# Design review: a minibinder for a DUF1801 domain-containing protein

The target is a DUF1801 domain-containing protein from Bacteroidota.

Target sequence: MTVQEQISEYINSHPEPQRADLQELHRIILELIPDCKLMFIDDEKNDERPTFSHARIGYGLRFTEDMATIPREYPKIEMDASSYGITIAINELHDKTYLMRTFGEKIGKASITGLFIKFKELKDINIETLEAAIRYSYEQNS

Starting binder sequence: MRKSLKEKMVEYVDEKLGIKIEGFEDLSDEEFAEILKKKVEKEFEKLDDKNPKKEFILIQIMRIILHNGATELVKKFEKMLEKRQ

In silico complex, binder last:
């Protein structure tokens, strides 16, 4: 199964309105980061422990030093969802307070915690603010 | 039966840091969080200050917490992450 098929299946496995929200967010991120490498992350040991780690979509490759605990290839941006909401992780911010300081007042009904932006529904957030946060993180780490 | 947040967290920190928390099922959420935080800090003291494993593990802990809806619990680890900057 291709990565694109894994992502499609993942998005389609969620109930509305999350399915539509994930589809729109996926489209938005791909517009902001054209030609990024896509990843689908679901930890390797899971034919009998499926909830130990959770599936997520990765956008863009960050290369790090090869370490036993830290993958050499790591996505710059990740997105996942659960019944508790949609989470977008921005992996590579040096200042872990930057997102809250810069976007926290304008983001809408979302929580910002370090690298994470979490919200229930896309209609609850200011989409232009989310796009700015994603664009900043991608440009910061290009 | 689905694994609780505490079970998922104990499995993760055991795998990555060798941390064991006996009787975690009997702890309140606040008691569990405080014990976990202290044990993670103790294991991090054994690593070089700049070891990137520390930040990566903290981020994964916070991801597990957020995915399971425990927004208040994540705040205990957020400060540890900020201190590393």
């Amino acid at each position: 199964m291709t990565v694109q098929e894994q992502i499609s299946e993942y998005i389609n496995s969620h109930p509305e309105p999350q399915r539509a929200d994930l589809q729109e967010l996926h489209r938005i991120i791909l517009e902001l980061i054209p030609d990024c490498k896509l990843m689908f992350i679901d930890d390797e040991k899971n034919d009998e422990r499926p909830t130990f780690s959770h599936a997520r979509i990765g956008y863009g490759l960050r290369f790090t030093e090869d370490m036993a605990t830290i993958p050499r290839e790591y996505p710059k941006i990740e997105m996942d969802a659960s019944s508790y909401g949609i989470t977008i992780a921005i992996n590579e911010l040096h200042d872990k307070t930057y997102l809250m300081r810069t976007f926290g007042e304008k983001i809408g009904k979302a929580s910002i915690t370090g690298l994470f932006i979490k919200f229930k529904e896309l209609k609850d957030i200011n989409i232009e603010t989310l796009e700015a946060a994603i664009r900043y993180s991608y440009e910061q780490n290009s | 039966m689905r694994k609780s947040l505490k079970e998922k967290m104990v499995e993760y920190v055991d795998e990555k840091l060798g941390i064991k928390i006996e009787g975690f099922e009997d702890l309140s959420d606040e008691e569990f969080a405080e014990i976990l935080k202290k044990k993670v800090e103790k294991e991090f003291e054994k690593l070089d200050d700049k070891n990137p494993k520390k930040e990566f593990i903290l981020i994964q802990i916070m991801r597990i917490i957020l995915h399971n809806g425990a927004t208040e619990l994540v705040k205990k680890f957020e400060k540890m992450l900020e201190k590393r900057q």

All structures and binding effects described here are computed predictions, and none has been measured.

## Candidate 1: K8L and E55W

Replacing the binder's K8 and E55 in this way is computed to be unfavorable. E55, in helix 3, forms a salt bridge with target K96, whereas W55 lies against target L115. The added hydrophobic contact probably does not repay the lost charge pair. Position 8 only grazes the target in either form.

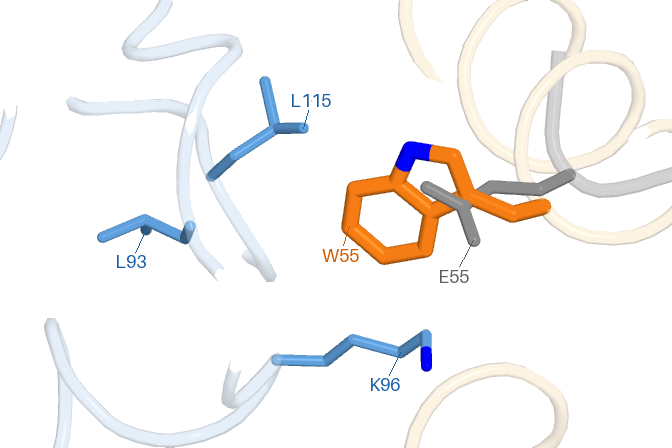
E55W near target L93, K96 and L115, with the old side chain gray, the new one orange and target residues blue. The close-ups each come from a single predicted structure, whose polar contacts are dashed; the text goes by what most predictions agree on, which may be fewer bonds.

## Candidate 2: R63L and E78M

This pair is computed to be strongly unfavorable, leaving no reliable model of the complex. In the current lead, R63 reaches from helix 3 across target H54, R56 and F116 to a salt bridge with target E78. Leucine has neither that reach nor that charge. The binder's own E78, in helix 4, meets target T113, so either replacement could contribute.

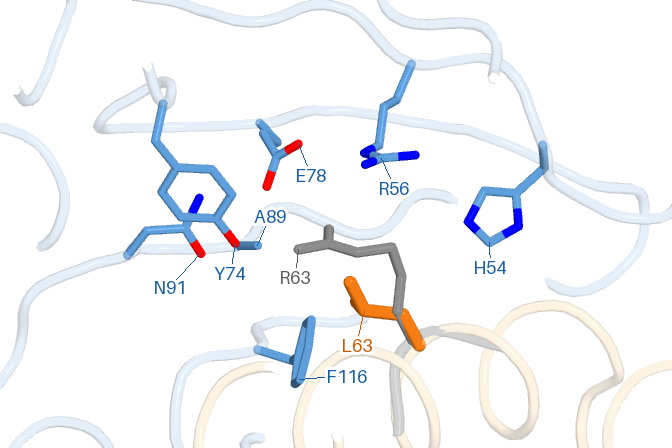
R63L laid onto the earlier pose, near target H54, R56, E78 and F116.

## Candidate 3: H67F and F77L

H67F with F77L is computed to be unfavorable. F67 keeps the histidine's contacts with target H54 and S82 and adds S53, but cannot make its hydrogen bond to target D80. That loss is a plausible cause, since binder position 77 makes no lasting target contact before or after.

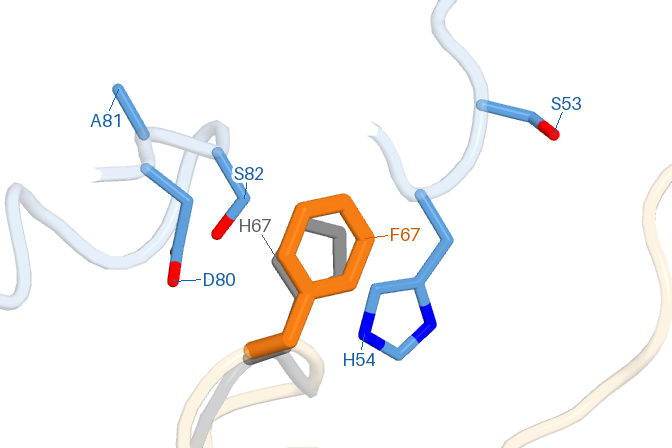
H67F near target S53, H54, D80 and S82.

## Candidate 4: I61M and R84L

Together, these replacements are computed to be favorable, and both are carried forward in the current lead. Neither position, 61 in helix 3 or 84 in the terminal loop, consistently touches the target. Binder I57 gains a contact with target T69, perhaps through a small adjustment of the helix, but the contacts do not clearly explain the improvement.

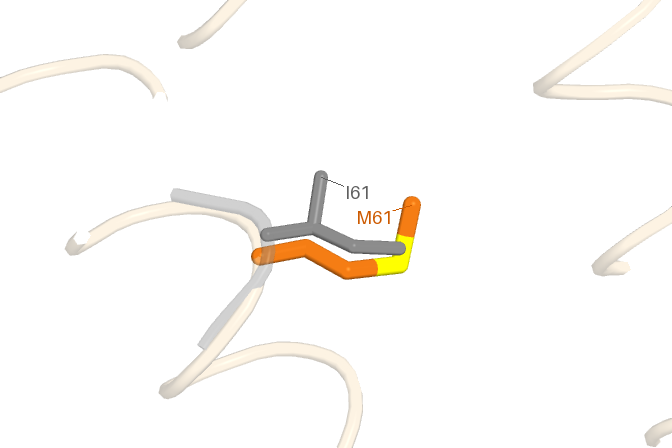
I61M, with no target residue close enough to be drawn.

## Candidate 5: M62Y and R63N

The combination is computed to be strongly unfavorable, and the binder can no longer be placed with confidence. M62 had rested against target T113 and F116, where a rigid tyrosine may fit poorly. Asparagine at 63 is short and neutral, so it cannot reproduce the salt bridge to target E78.

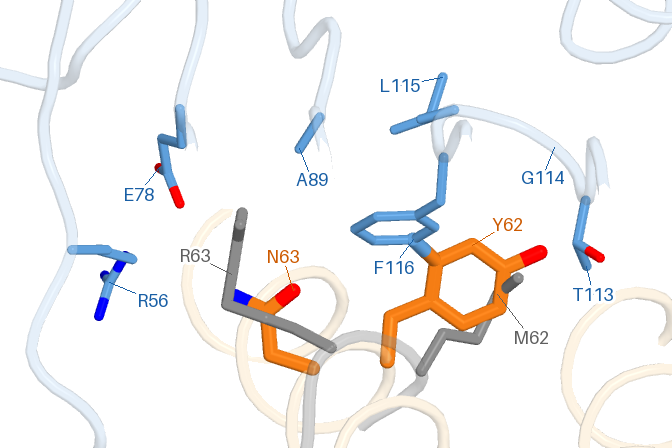
R63N and M62Y near target R56, E78, T113 and F116.

## Candidate 6: E55D and L81W

E55D with L81W is computed to be favorable, and both join the current lead. The shorter D55 preserves the salt bridge to target K96. In helix 4, L81 simply touched K96, while W81 also reaches target G114 and makes a backbone hydrogen bond with K96, as binder L84 now does.

A closer fit around this target loop may outweigh the contacts lost by binder M62 with target T113 and by binder E82 with target T97. Neither replacement is tested alone.

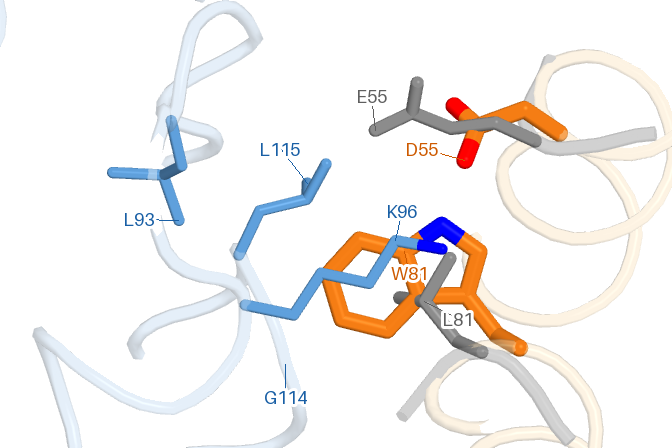
L81W and E55D near target L93, K96, G114 and L115.

## Candidate 7: W81L and K83E

Restoring leucine at 81 alongside K83E is computed to be unfavorable. L81 does not keep the tryptophan's contacts with target K96 and G114, the binder moves, and its D55 salt bridge breaks. This fits an anchoring role for W81, although reversing the charge at 83 could matter even without direct target contact.

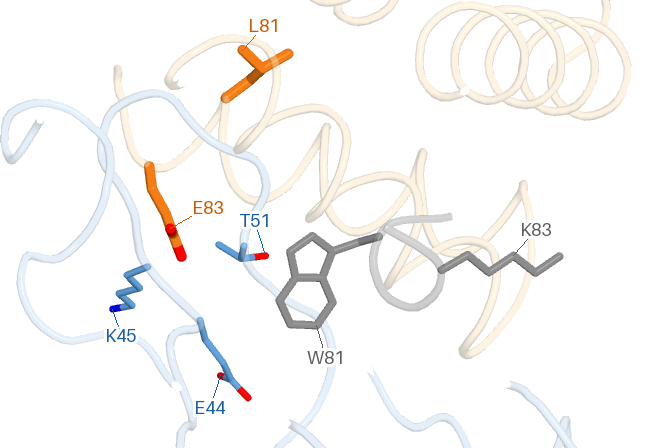
W81L and K83E, with the old binder laid onto the new pose, near target E44, K45 and T51.

## Candidate 8: L73F and M80Q

These helix 4 replacements are computed to be strongly unfavorable. Neither original residue has a stable target contact. The binder adopts a different position, with F73 against target F52 and Q80 brushing target E44 and T51, while D55 loses target K96 and V74 loses target T113. Altered packing within the binder may be responsible.

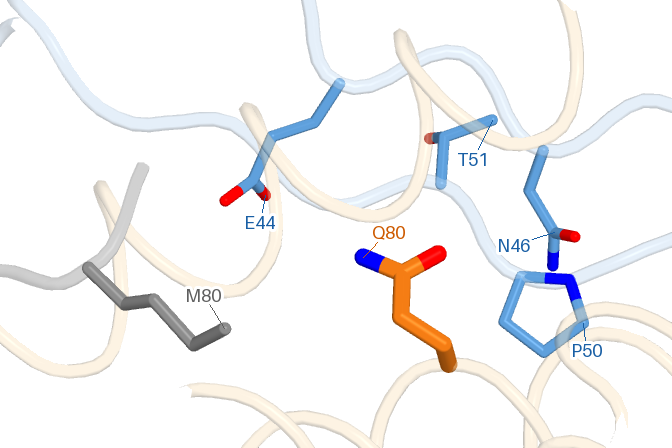
M80Q, with the old binder laid onto the new pose, near target E44, N46, P50 and T51.

## Candidate 9: R63L and I64G

R63L, now paired with I64G, is computed to be strongly unfavorable and yields no dependable binding arrangement. Leucine cannot supply the arginine's salt bridge to target E78 or the hydrogen bond to target Y74 seen in the current lead. I64 only skims target H54, but glycine there may destabilize helix 3.

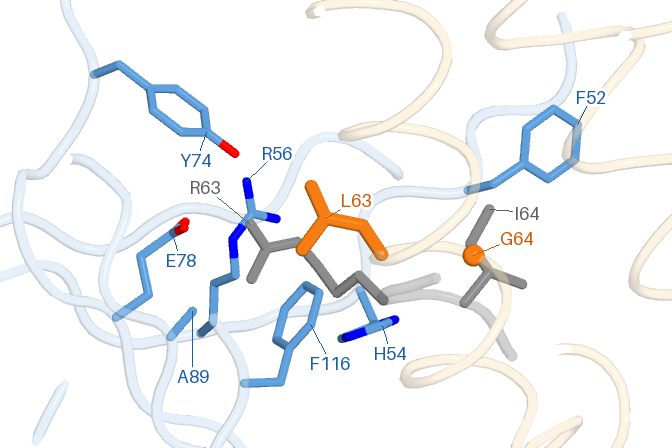
R63L and I64G laid onto the earlier pose, near target H54, R56, Y74 and E78.

## Candidate 10: F56H and K83E

The effect of this pair is computed to be strongly unfavorable. F56, in helix 3, nestles among target I70, P71 and Y74. The smaller, more polar histidine retains only I70, and the binder shifts, losing its salt bridge to target K96. The patch appears to prefer a hydrophobic ring, though K83E may share the blame.

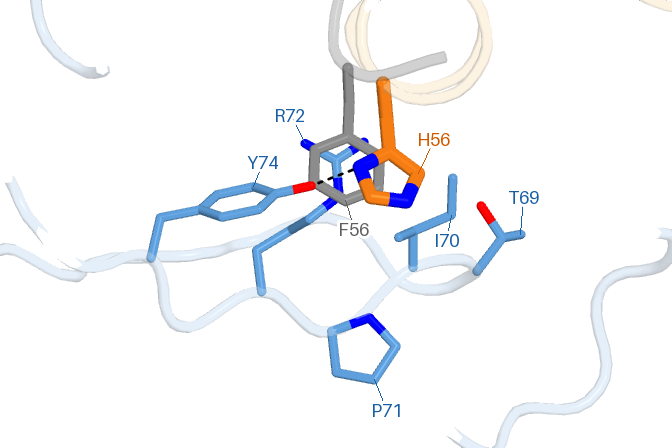
F56H near target I70, P71 and Y74.

## Candidate 11: K53E and H67F

This candidate is computed to be unfavorable. K53, early in helix 3, only leans on target T69, whereas E53 adds hydrogen bonds to target A68 and T69 and touches M67 and I70. However, F67 again lacks the bond to target D80, and binder F56, Q60 and R63 all lose interactions with target Y74. Those losses seem to outweigh the gains.

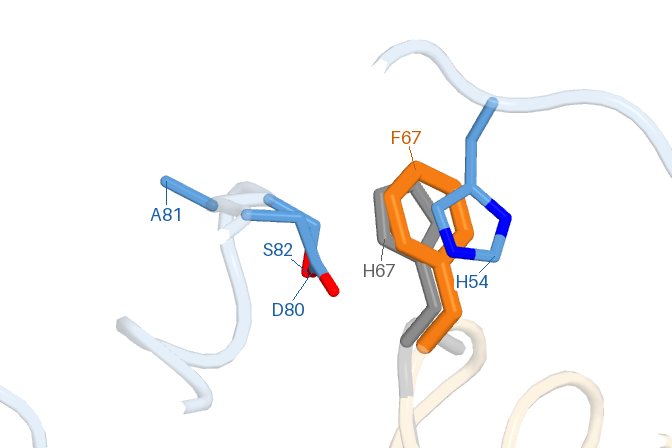
H67F near target H54, D80, A81 and S82.

## Candidate 12: I59K and E78R

Introducing both positive charges is computed to be unfavorable. I59, in helix 3, covers target L115 and F116, a hydrophobic surface ill suited to lysine, and K59 keeps only L115. Binder R78 gives up the glutamate's contact with target T113 and its hydrogen bond to the target G114 backbone. The binder also changes position.

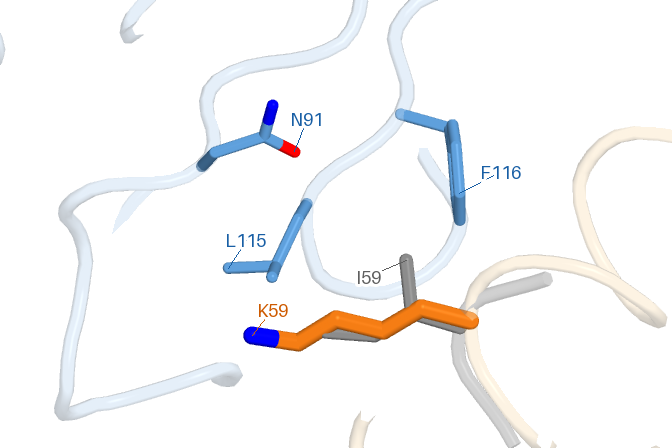
I59K near target N91, L115 and F116.

## Candidate 13: E11R and V74Q

E11R with V74Q is computed to be unfavorable. R11, in helix 1, gives up only a faint contact with target F52. Q74 exchanges valine's nonpolar contact with target T113 for a hydrogen bond, while binder E78, W81 and L84 lose their hydrogen bonds to target G114 and K96. The longer side chain may unseat helix 4.

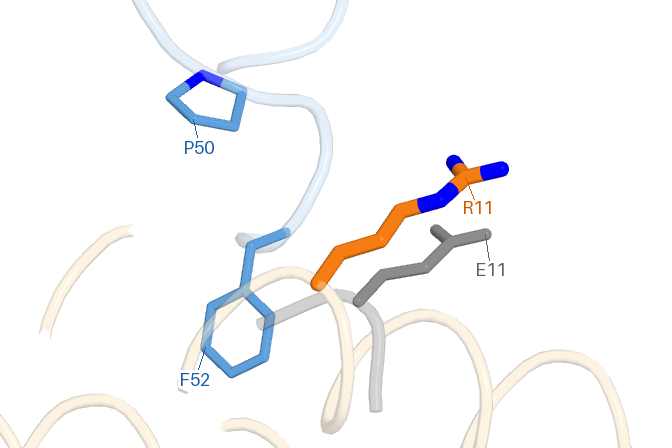
E11R near target P50 and F52.

## Candidate 14: M62P and R63K

These neighboring replacements are computed to be strongly unfavorable, with no credible placement of the binder. Proline at 62, where methionine met target F116, is likely to distort helix 3. Lysine keeps the charge at 63 but may not bridge target Y74 and E78 as arginine does. The proline prevents a separate verdict on lysine.

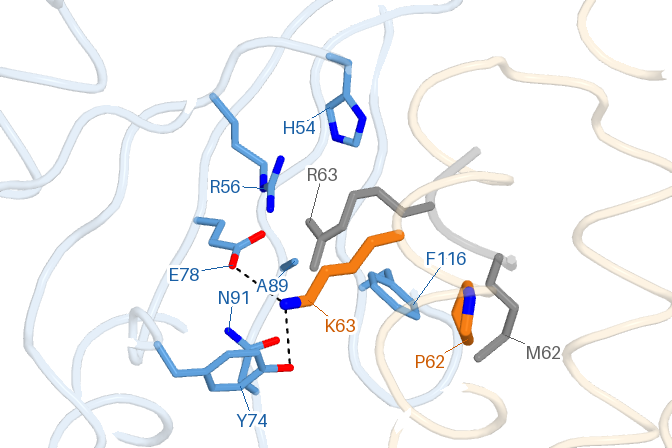
R63K and M62P near target R56, Y74, E78 and F116.

## Candidate 15: M62V and L66F

The outcome here is computed to be strongly unfavorable. V62 still touches target F116, and F66 keeps leucine's contacts with target F116 and K118 while adding T113. Yet the binder is displaced, and its E78, W81 and L84 lose their hydrogen bonds to the target. Redistributing bulk along helix 3 may spoil the fit of helix 4.

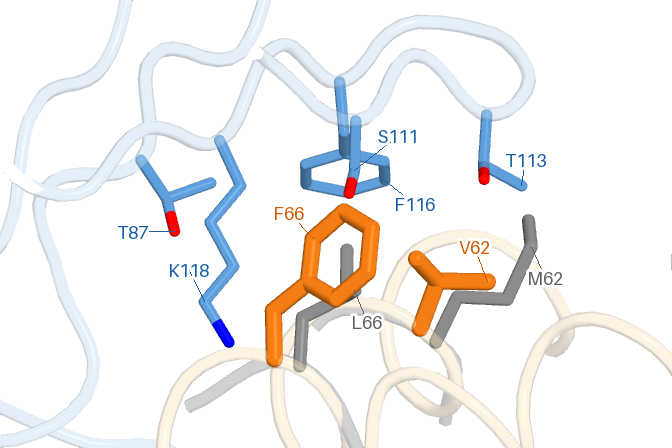
L66F and M62V near target T113, F116 and K118.

## Candidate 16: I59T and E82D

Although modest chemically, this pair is computed to be strongly unfavorable. The smaller, polar T59 keeps target F116 but loses L115, and D82 loses the glutamate's marginal contacts with target K96 and T97. The binder's hydrogen bonds to target G114 and K96 also disappear. As with I59K, poorer hydrophobic coverage is a plausible cause.

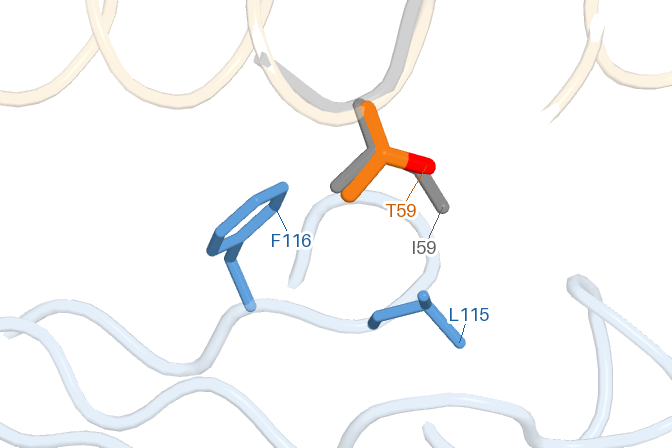
I59T near target L115 and F116.

## Candidate 17: K8L and Q60D

K8L with Q60D is computed to be about neutral, so the current lead stays. L8 just brushes target F52, and D60 drops the glutamine's hydrogen bond to target Y74. Binder P52, K53 and F56 also lose contacts with target T69 or I70. These interactions may be dispensable, unless K8L offsets their loss.

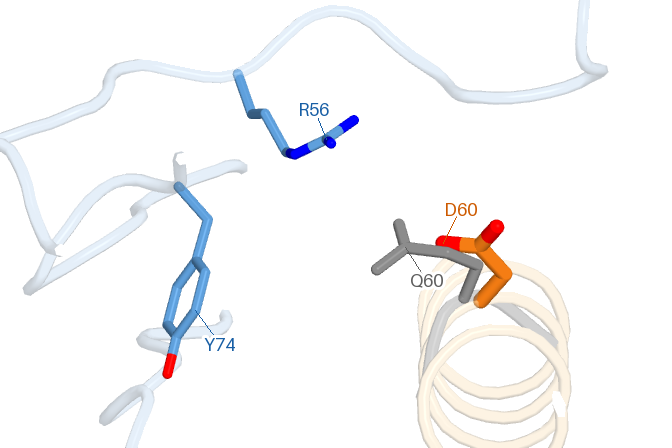
Q60D near target R56 and Y74.

## Candidate 18: I64Q and N68V

This pair is computed to be strongly unfavorable. Where I64 hardly reached target H54, Q64 touches target F52, S53 and H54 and hydrogen-bonds to the latter two. Position 68 remains at the fringe of target Y84. The binder settles differently, perhaps at a cost, but the listed gains in contact leave the decline unexplained.

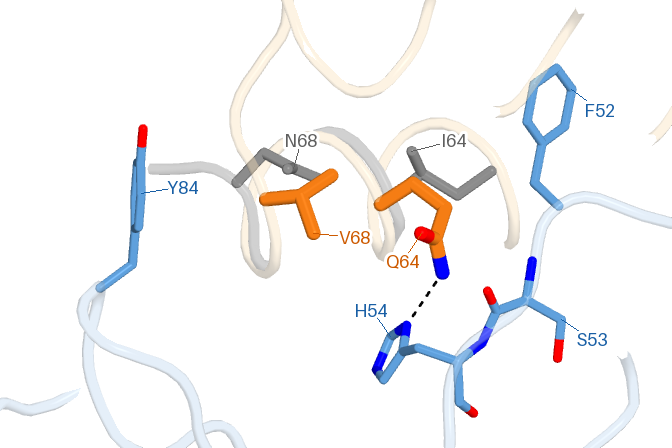
I64Q and N68V near target F52, S53, H54 and Y84.

## What the predictions favor

The best design is candidate 6, carrying E55D, I61M, L81W and R84L. It is computed to be far more favorable than the starting binder, and its interface is modelled with confidence.

Final binder sequence: MRKSLKEKMVEYVDEKLGIKIEGFEDLSDEEFAEILKKKVEKEFEKLDDKNPKKDFILIQMMRIILHNGATELVKKFEKMWEKLQ

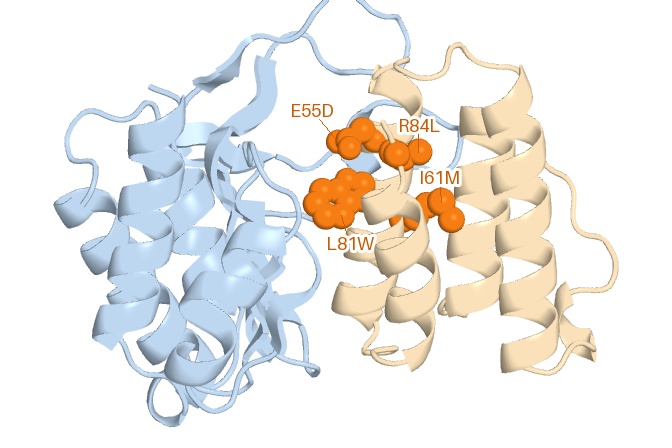
The final complex, with the target pale blue, the binder pale orange and side chains that differ from the start as orange spheres.

Helix 3 carries most of the interface. The predictions favor arginine at binder position 63, facing target Y74 and E78, and histidine at 67, hydrogen-bonding to target D80. They also favor hydrophobic side chains of the existing sizes: F56 against target I70, P71 and Y74, I59 against L115 and F116, and M62 and L66 around F116.

Target K96 appears to want an acidic partner at binder position 55, with W81 and L84 close by. The binder's V74 and E78 complete this side of the interface at target T113 and G114.

The predictions argue against polar residues at binder positions 56, 59 and 74, proline or glycine within helix 3, and extra contacts that come with a displaced binder. Positions 8 and 60 look more tolerant. Because every candidate combines two replacements, each preference for a single position remains an inference.